Engineer: An aspartate sits beside a glutamate in a loop of our target, a bacterial GTP pyrophosphokinase, and a nanobody is modelled against that site.

The target sequence is: MSDLQRAIEIAVTAHRGQTRRDGTPYVLHPLRLMFSVESDNERIVAVLHDVVEDTSVSMDQLKSEGFTDEILAALALLTHDDGSSYEDYIDRIRPNPIARAVKLADLRDNSNLLEMPVLSEHDLTRAAKYHRAFMRLSEAT

The starting binder is: QLQLVESGGGLVQAGGSMRLSCAASRNIIDDRVGWHRQAPGKQRELVAKIYQESTSYADSVKGRFTISRDNTKNTVYLQMNSLKVEDTAVYYCAAFDKLEDTTYWGQGTQVTVSS

Folding the sequences together gives this model.
Amino acid sequence: MSDLQRAIEIAVTAHRGQTRRDGTPYVLHPLRLMFSVESDNERIVAVLHDVVEDTSVSMDQLKSEGFTDEILAALALLTHDDGSSYEDYIDRIRPNPIARAVKLADLRDNSNLLEMPVLSEHDLTRAAKYHRAFMRLSEAT
Amino acid sequence: QLQLVESGGGLVQAGGSMRLSCAASRNIIDDRVGWHRQAPGKQRELVAKIYQESTSYADSVKGRFTISRDNTKNTVYLQMNSLKVEDTAVYYCAAFDKLEDTTYWGQGTQVTVSS
């Protein structure tokens, strides 16, 4: 059964060489998410949440590492690779407590407008989209 | 907005090679770009994808197909070697704009592999 340390190893290796637009390492993003969530399952999912979407690592490879079905299901929900609408993607996440907790953290991390040197109309549109998603995921069921 | 134009398709004999190109109307360095294909009567399937330096491939094409990008030309390529009749399909370029969280599709280019 794979653990948090193994998840961190996979994420760091898989994201090697990826950068944000400002040149900083991309892997700092999933690491910040990992530190902002509470349970070990949430931390594992947080650190791996972009791995299938943005790297050569597949869901089958993660399954072969021995992660639980609960973790793999949450990772599958967080992967937006099928061309579905953003609203449908958010709605699929909402009922899964692990995926929801991780996506809320992801939205919080991606909504830091104060670190942006210039706010464009595209940035404001994206911020509004993220705010709607955040409120949707935060609603009582 | 993002426009994608595929080129390079056509007729090729089995065992042959072909390179598809996907030209984007803007810089795509932060986009996930993929090649999909759809054979008649089948579901569209992802064949290869690239994000920055990371690539992945469907099992059916591993070792035969290579995805690459030239960011100075805003172009993504699919090099297809050792082509099989089963590779016959319409090939689509798709780019996921992470800022808009939206997928843009090209028009498709036909690849026909004859025996």

Analyst: That aspartate is target Asp54, numbering each chain sequentially rather than by antibody convention. All structures here are computed, and each mutation's effect is inferred from the predicted interface, not measured. Each mutant is compared with the template, the best design so far.

Engineer: Take glutamine in place of Arg32 in CDR1, with isoleucine in place of Leu99 in CDR3. The arginine forms salt bridges with target Glu53 and Asp54, and the leucine rests against target Arg126. Upgrade or downgrade?

Analyst: A predicted downgrade. The binder can't be placed reliably. Losing a positive charge beside two acids is a plausible cause, though either mutation could contribute.

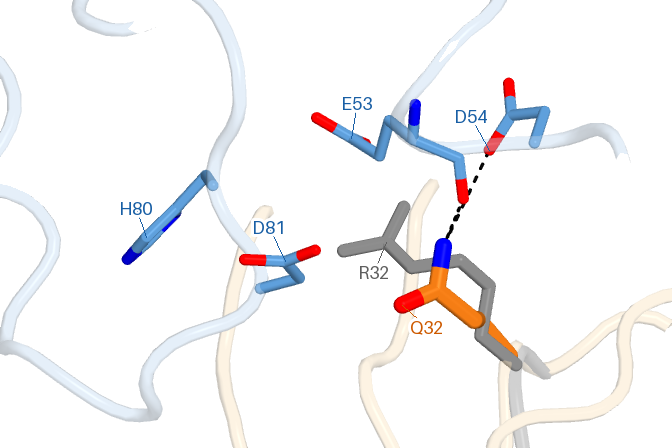
Glutamine (orange) in place of binder Arg32 (gray), with target Glu53, Asp54, His80 and Asp81 in blue. These views use one predicted model apiece and draw its polar contacts as dashes; the description keeps to bonds found in a majority of the models.

Engineer: Weaker or stronger: tyrosine in place of Ser56 in CDR2, with serine in place of Phe96 in CDR3? The old residues lie against the target's own Ser56 and graze its His80, respectively.

Analyst: Neither, by prediction, so the template stays. Neither replacement makes a steady contact, suggesting the old ones contribute little here.

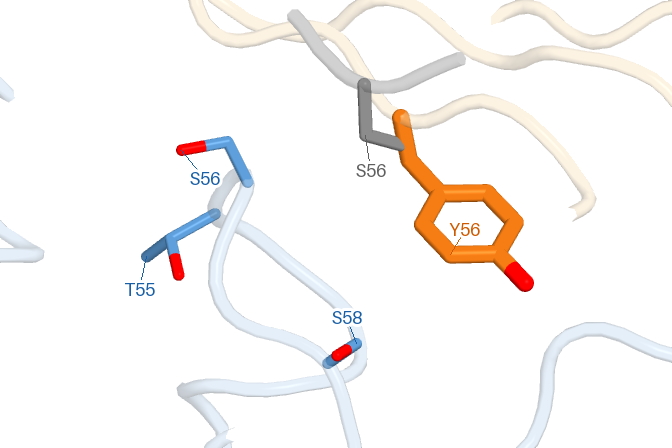
Tyrosine in place of binder Ser56, with target Thr55, Ser56 and Ser58.

Engineer: Gln52 in CDR2 lies against target Gln18 and hydrogen-bonds to target Thr19's backbone. Which way does binding move with phenylalanine in its place?

Analyst: Predicted binding stays about level, and glutamine is kept. The ring still meets target Gln18, but the backbone bond goes, as does binder Ser54's hydrogen bond to Gln18. Packing may matter more here than those bonds.

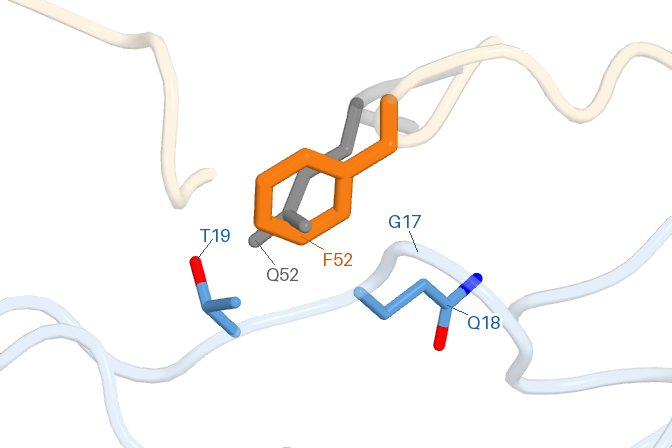
Phenylalanine in place of binder Gln52, with target Gly17, Gln18 and Thr19.

Engineer: Next, glutamine in place of Glu53 in CDR2 and glutamate in place of Thr102 in CDR3. Neither original steadily touches the target. Does this mutant bind more or less avidly?

Analyst: More avidly, the prediction suggests, and it becomes the template. Gln53 hydrogen-bonds to the backbone of target Arg16 and Gly17. Glu102 forms a salt bridge with target Lys129, and binder Glu100 gains one with target Arg126. Either mutation could be helping by giving an idle position a partner.

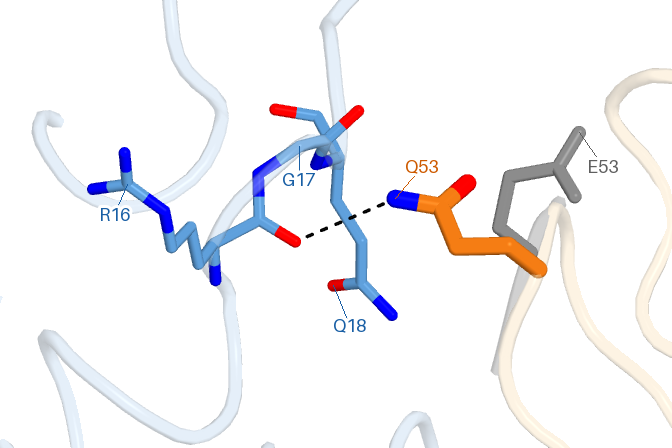
Glutamine in place of binder Glu53, with target Arg16, Gly17 and Gln18.

Engineer: Asp30 in CDR1 pairs with target Arg21, and Tyr51 in CDR2 covers target Gln18 and Asp54. Is lysine in place of Asp30, with glycine in place of Tyr51, an upgrade or a downgrade?

Analyst: A large predicted downgrade. Both positions lose their contacts, and neighbouring Gln52 lets go too. Lysine is probably repelled by the arginine, while glycine has no side chain to stand in for the ring.

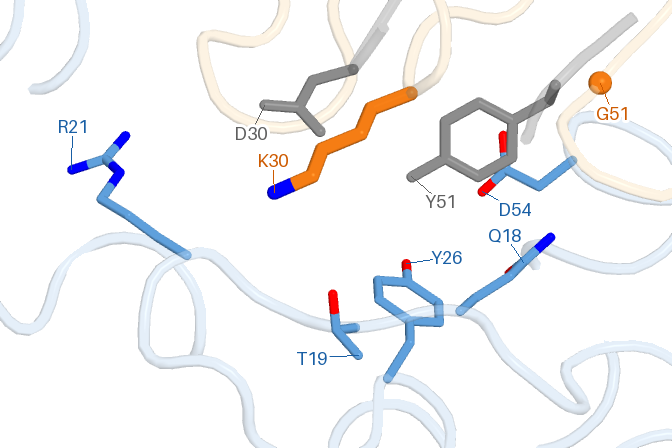
Glycine in place of binder Tyr51 and lysine in place of Asp30, with target Gln18, Arg21 and Asp54.

Engineer: In CDR3, Phe96 now rests on target His80, while Leu99 touches target Arg21 and Arg126 and bonds through its backbone to target Tyr130. Weaker or stronger: tryptophan in place of Phe96 with valine in place of Leu99?

Analyst: Much weaker, as modelled. Tryptophan only brushes His80, valine keeps just Arg126, and binder Arg32 loses its hydrogen bond to the His80 backbone. The bigger ring may fit poorly, or valine may be too short.

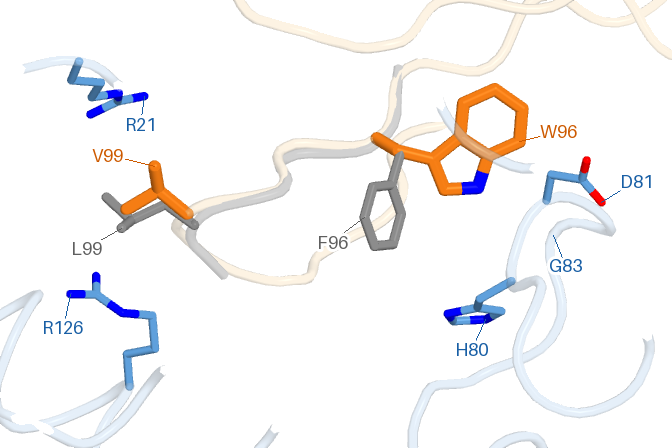
Valine in place of binder Leu99 and tryptophan in place of Phe96, with target Arg21, His80 and Arg126.

Engineer: Now tyrosine in place of Arg32, which holds target Glu53, Asp54 and His80, and histidine in place of Gln52, which meets target Gln18 and Thr19. In which direction does binding go?

Analyst: Sharply downward in the prediction, with no dependable placement. Tyrosine can't form arginine's salt bridges, a likely cost, although histidine's share is unknown.

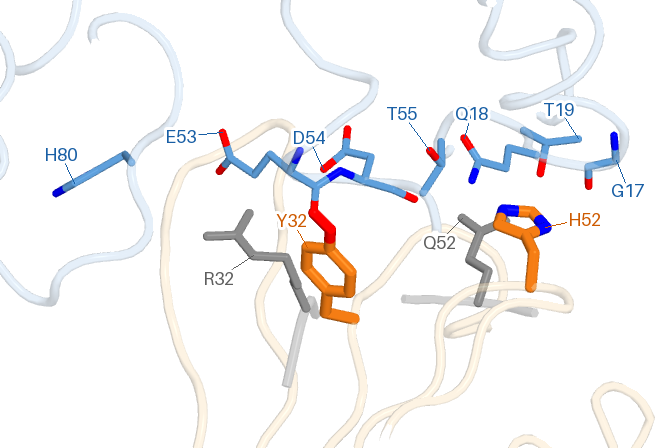
Tyrosine in place of binder Arg32 and histidine in place of Gln52, with target Gln18, Thr19, Glu53 and Asp54.

Engineer: Ser54 in CDR2 hydrogen-bonds to target Gln18 and touches Thr55. Glu100 in CDR3 engages target His122, Arg126 and Lys129. With tyrosine in place of Ser54 and glutamine in place of Glu100, is binding more or less avid?

Analyst: Far less avid, by prediction, and the binder's position is uncertain. Tyrosine may crowd a spot suited to serine, while glutamine gives up the charge that pairs with Arg126.

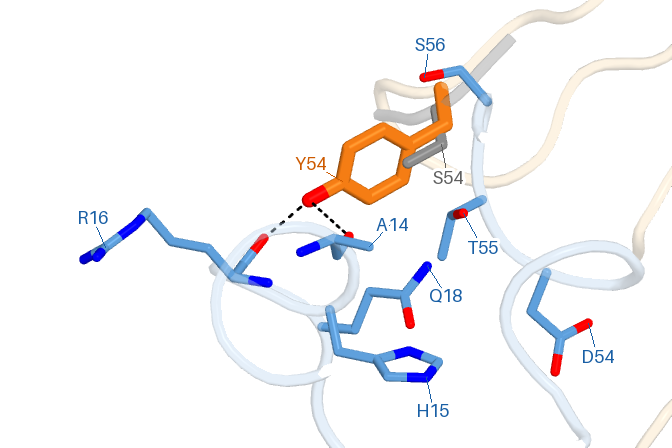
Tyrosine in place of binder Ser54, with target Gln18, Asp54 and Thr55.

Engineer: What about lysine in place of Arg32 alone, where arginine reaches target Glu53, Asp54 and the His80 backbone? Upgrade or downgrade?

Analyst: A steep computed downgrade. Lysine keeps only Glu53, while binder Asp30 loses target Arg21 and binder Tyr51 loses target Gln18. Charge alone seems insufficient: arginine's broad guanidinium group can span several partners more readily than lysine's single amine.

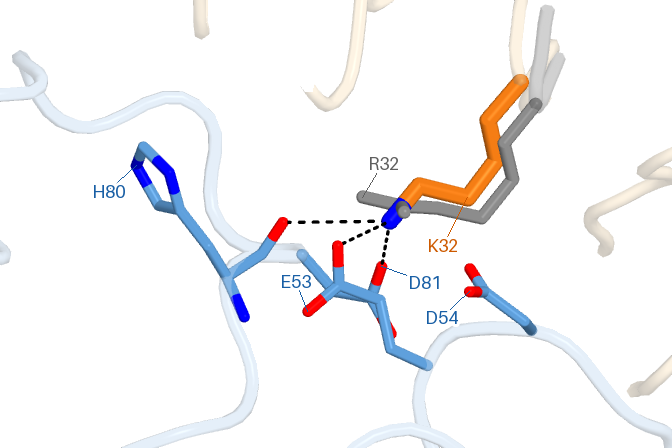
Lysine in place of binder Arg32, with target Glu53, Asp54 and His80.

Engineer: Weaker or stronger: lysine in place of Tyr51, with glutamine in place of Asp97 in CDR3? The tyrosine lies against target Gln18 and Asp54, and the aspartate just grazes target Arg21.

Analyst: Weaker, as predicted. Lys51 forms a salt bridge with Asp54 but misses Gln18, Gln97 has no steady partner, and binder Lys98 leaves target Tyr26 while gaining acidic partners. Extra salt bridges apparently don't repay what is lost.

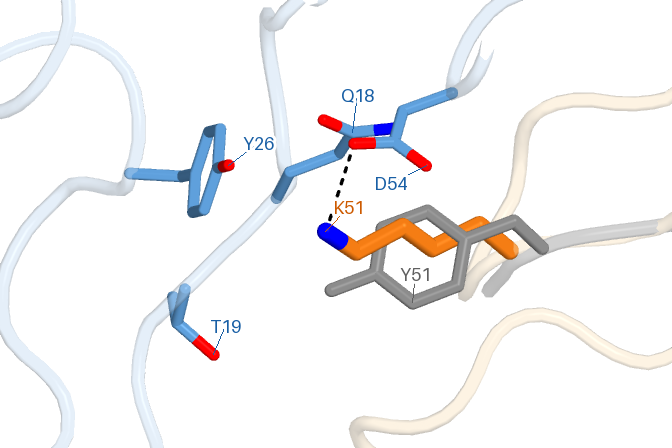
Lysine in place of binder Tyr51, with target Gln18, Tyr26 and Asp54.

Engineer: Take serine in place of Tyr51 and asparagine in place of Gln52. Together the originals cover target Gln18, Thr19 and Asp54. Which way does binding shift?

Analyst: Far downward, as computed, without a trustworthy bound arrangement. Both side chains are shorter, so CDR2 may no longer reach that surface.

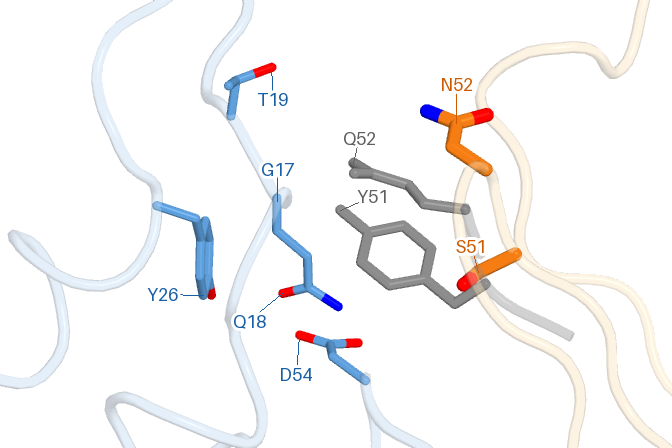
Serine in place of binder Tyr51 and asparagine in place of Gln52, with target Gln18, Thr19 and Asp54.

Engineer: Binder Ser56 skims target Thr55 and Ser56. Lys98 in CDR3 hydrogen-bonds to target Tyr26 and pairs with target Asp54. With aspartate in place of Ser56 and glycine in place of Lys98, does it bind more or less avidly?

Analyst: Much less avidly, the prediction suggests, and no placement is convincing. Removing a positive charge and adding a negative one probably suits this acidic loop poorly, and glycine may also loosen CDR3.

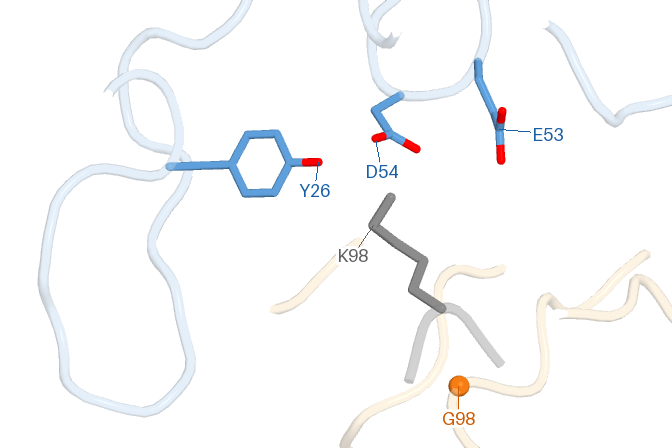
Glycine in place of binder Lys98, with target Tyr26, Glu53 and Asp54.

Engineer: Ile29 in CDR1 has no lasting contact with the target. Is alanine in its place an upgrade or a downgrade?

Analyst: A predicted upgrade, and Ala29 joins the template. Alanine has no steady contact either, so the contacts don't explain the gain.

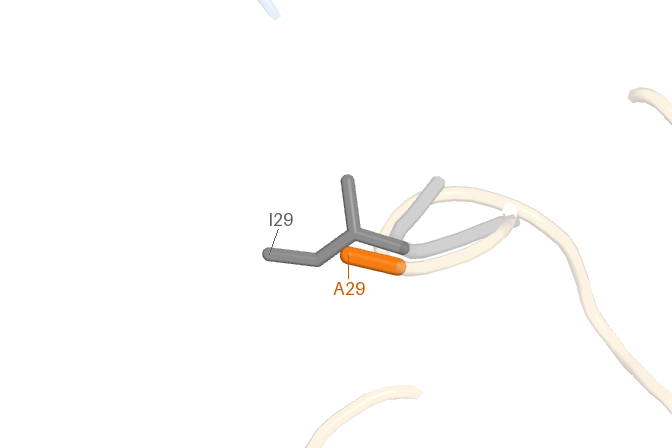
Alanine in place of binder Ile29, with no target residue near enough to draw.

Engineer: Weaker or stronger: tyrosine in place of Asp97, which only brushes target Arg21?

Analyst: Far weaker in the prediction, even though tyrosine lies against Arg21 and hydrogen-bonds to it. Binder Lys98 also picks up target Asp50 and Glu53, as it does in the Gln97 mutant. Aspartate's charge may help both to complement Arg21 and to position that lysine.

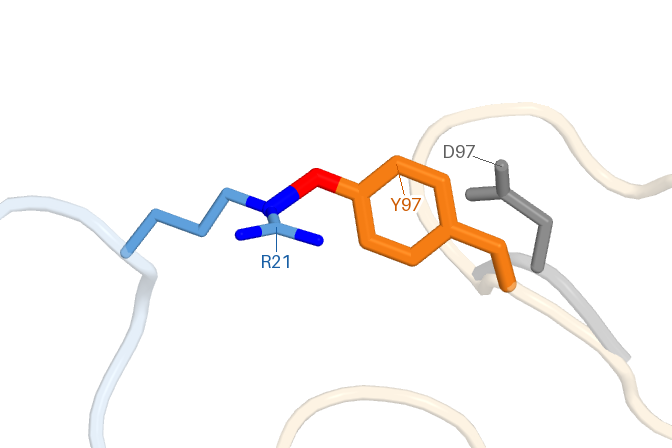
Tyrosine in place of binder Asp97, with target Arg21.

Engineer: Now alanine in place of Ser56 and tyrosine in place of Glu100. The serine grazes target Thr55. The glutamate pairs with target Arg126 and bonds to His122 and, through its backbone, Lys129. Which direction does binding take?

Analyst: Upward, by prediction, and both enter the template. Tyr100 lies across target His122, Asp123 and Arg126, hydrogen-bonds to Asp123 and keeps the backbone bond. Binder Glu102 switches from target Lys129 to His122. Ala56 makes only glancing contact, so the ring's fit along this helix is the likelier cause, though it isn't tested alone.

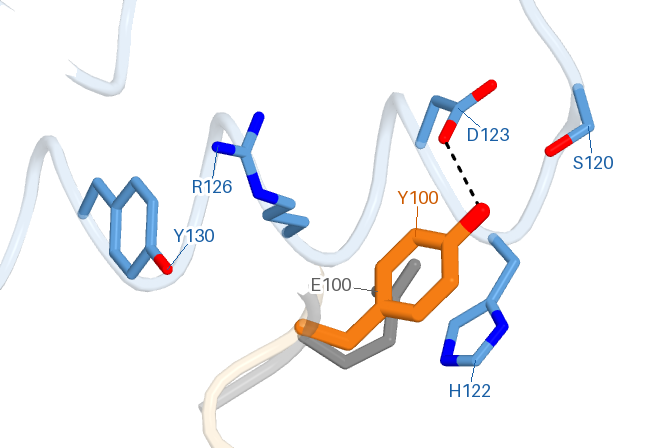
Tyrosine in place of binder Glu100, with target His122, Asp123 and Arg126.

Engineer: Consider aspartate in place of Tyr100, on that helix, with tryptophan in place of Gln52, which meets target Gln18 and Thr19. More or less avid?

Analyst: Much less avid, as modelled. Asp100 keeps target His122 and Lys129 but loses Asp123 and Arg126. Trp52 touches Gln18 and Thr19 without the hydrogen bond. Lost helix coverage, repulsion from Asp123 or tryptophan's bulk could each contribute.

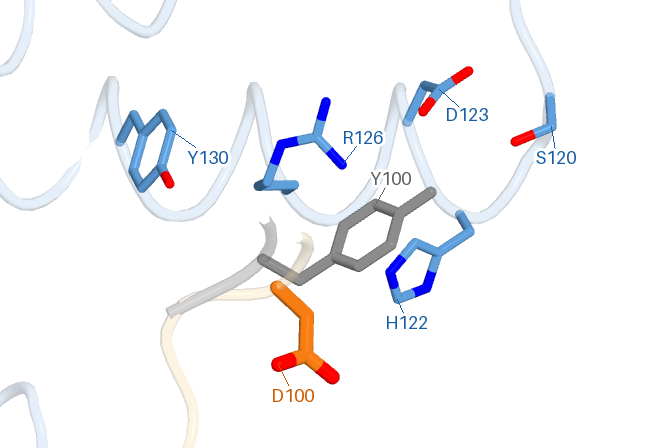
Aspartate in place of binder Tyr100, with target His122, Asp123 and Arg126.

Engineer: And serine in place of Gln52 alone, at that contact with target Gln18 and Thr19? Upgrade or downgrade?

Analyst: A large predicted downgrade. Serine holds no steady contact, binder Ser54 loses its bond to Gln18, and framework His36 leaves target Asp82. Since phenylalanine is tolerated on an earlier template, position 52 probably needs enough reach to cover Gln18.

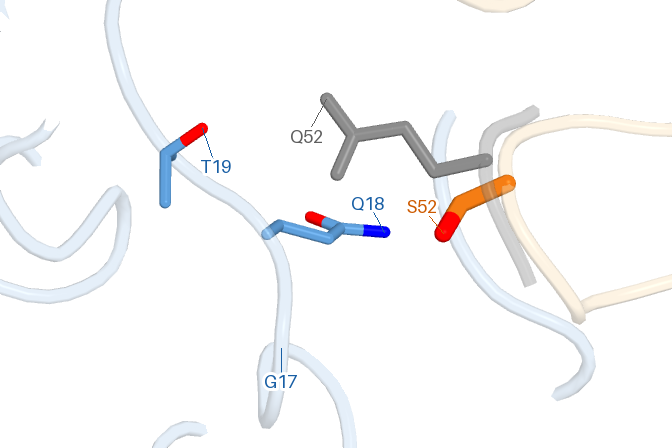
Serine in place of binder Gln52, with target Gly17, Gln18 and Thr19.

Engineer: Which design comes out best overall?

Analyst: The one carrying Ala29, Gln53, Ala56, Tyr100 and Glu102. Its predicted binding is far better than the start's, and its interface is modelled with confidence.

Its sequence is: QLQLVESGGGLVQAGGSMRLSCAASRNIADDRVGWHRQAPGKQRELVAKIYQQSTAYADSVKGRFTISRDNTKNTVYLQMNSLKVEDTAVYYCAAFDKLYDETYWGQGTQVTVSS

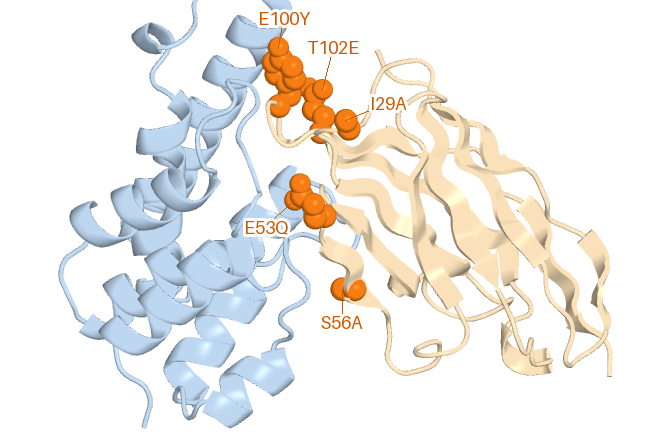
The final complex, with the target pale blue, the binder pale orange and side chains that differ from the start as orange spheres.

Engineer: So what does this target want from a binder?

Analyst: The predictions favor positive charge facing target Glu53 and Asp54: specifically arginine at binder position 32, and probably lysine at 98. Near target Arg21 they favor acids, most clearly Asp97, which forms a salt bridge with it in the final design, and apparently a leucine at 99. Around target Gln18 they favor Tyr51, a side chain with glutamine's or phenylalanine's reach at 52, and a small Ser54. Gln53 for the target backbone, and Tyr100 and Glu102 for the helix bearing target His122, are also favored, though the evidence for these, as for positions 51, 54, 98 and 99, comes from paired mutations. The predictions argue against shrinking positions 51 and 52, removing the charges at 32, 97 and 98, or assuming that a similar side chain or an extra contact is harmless.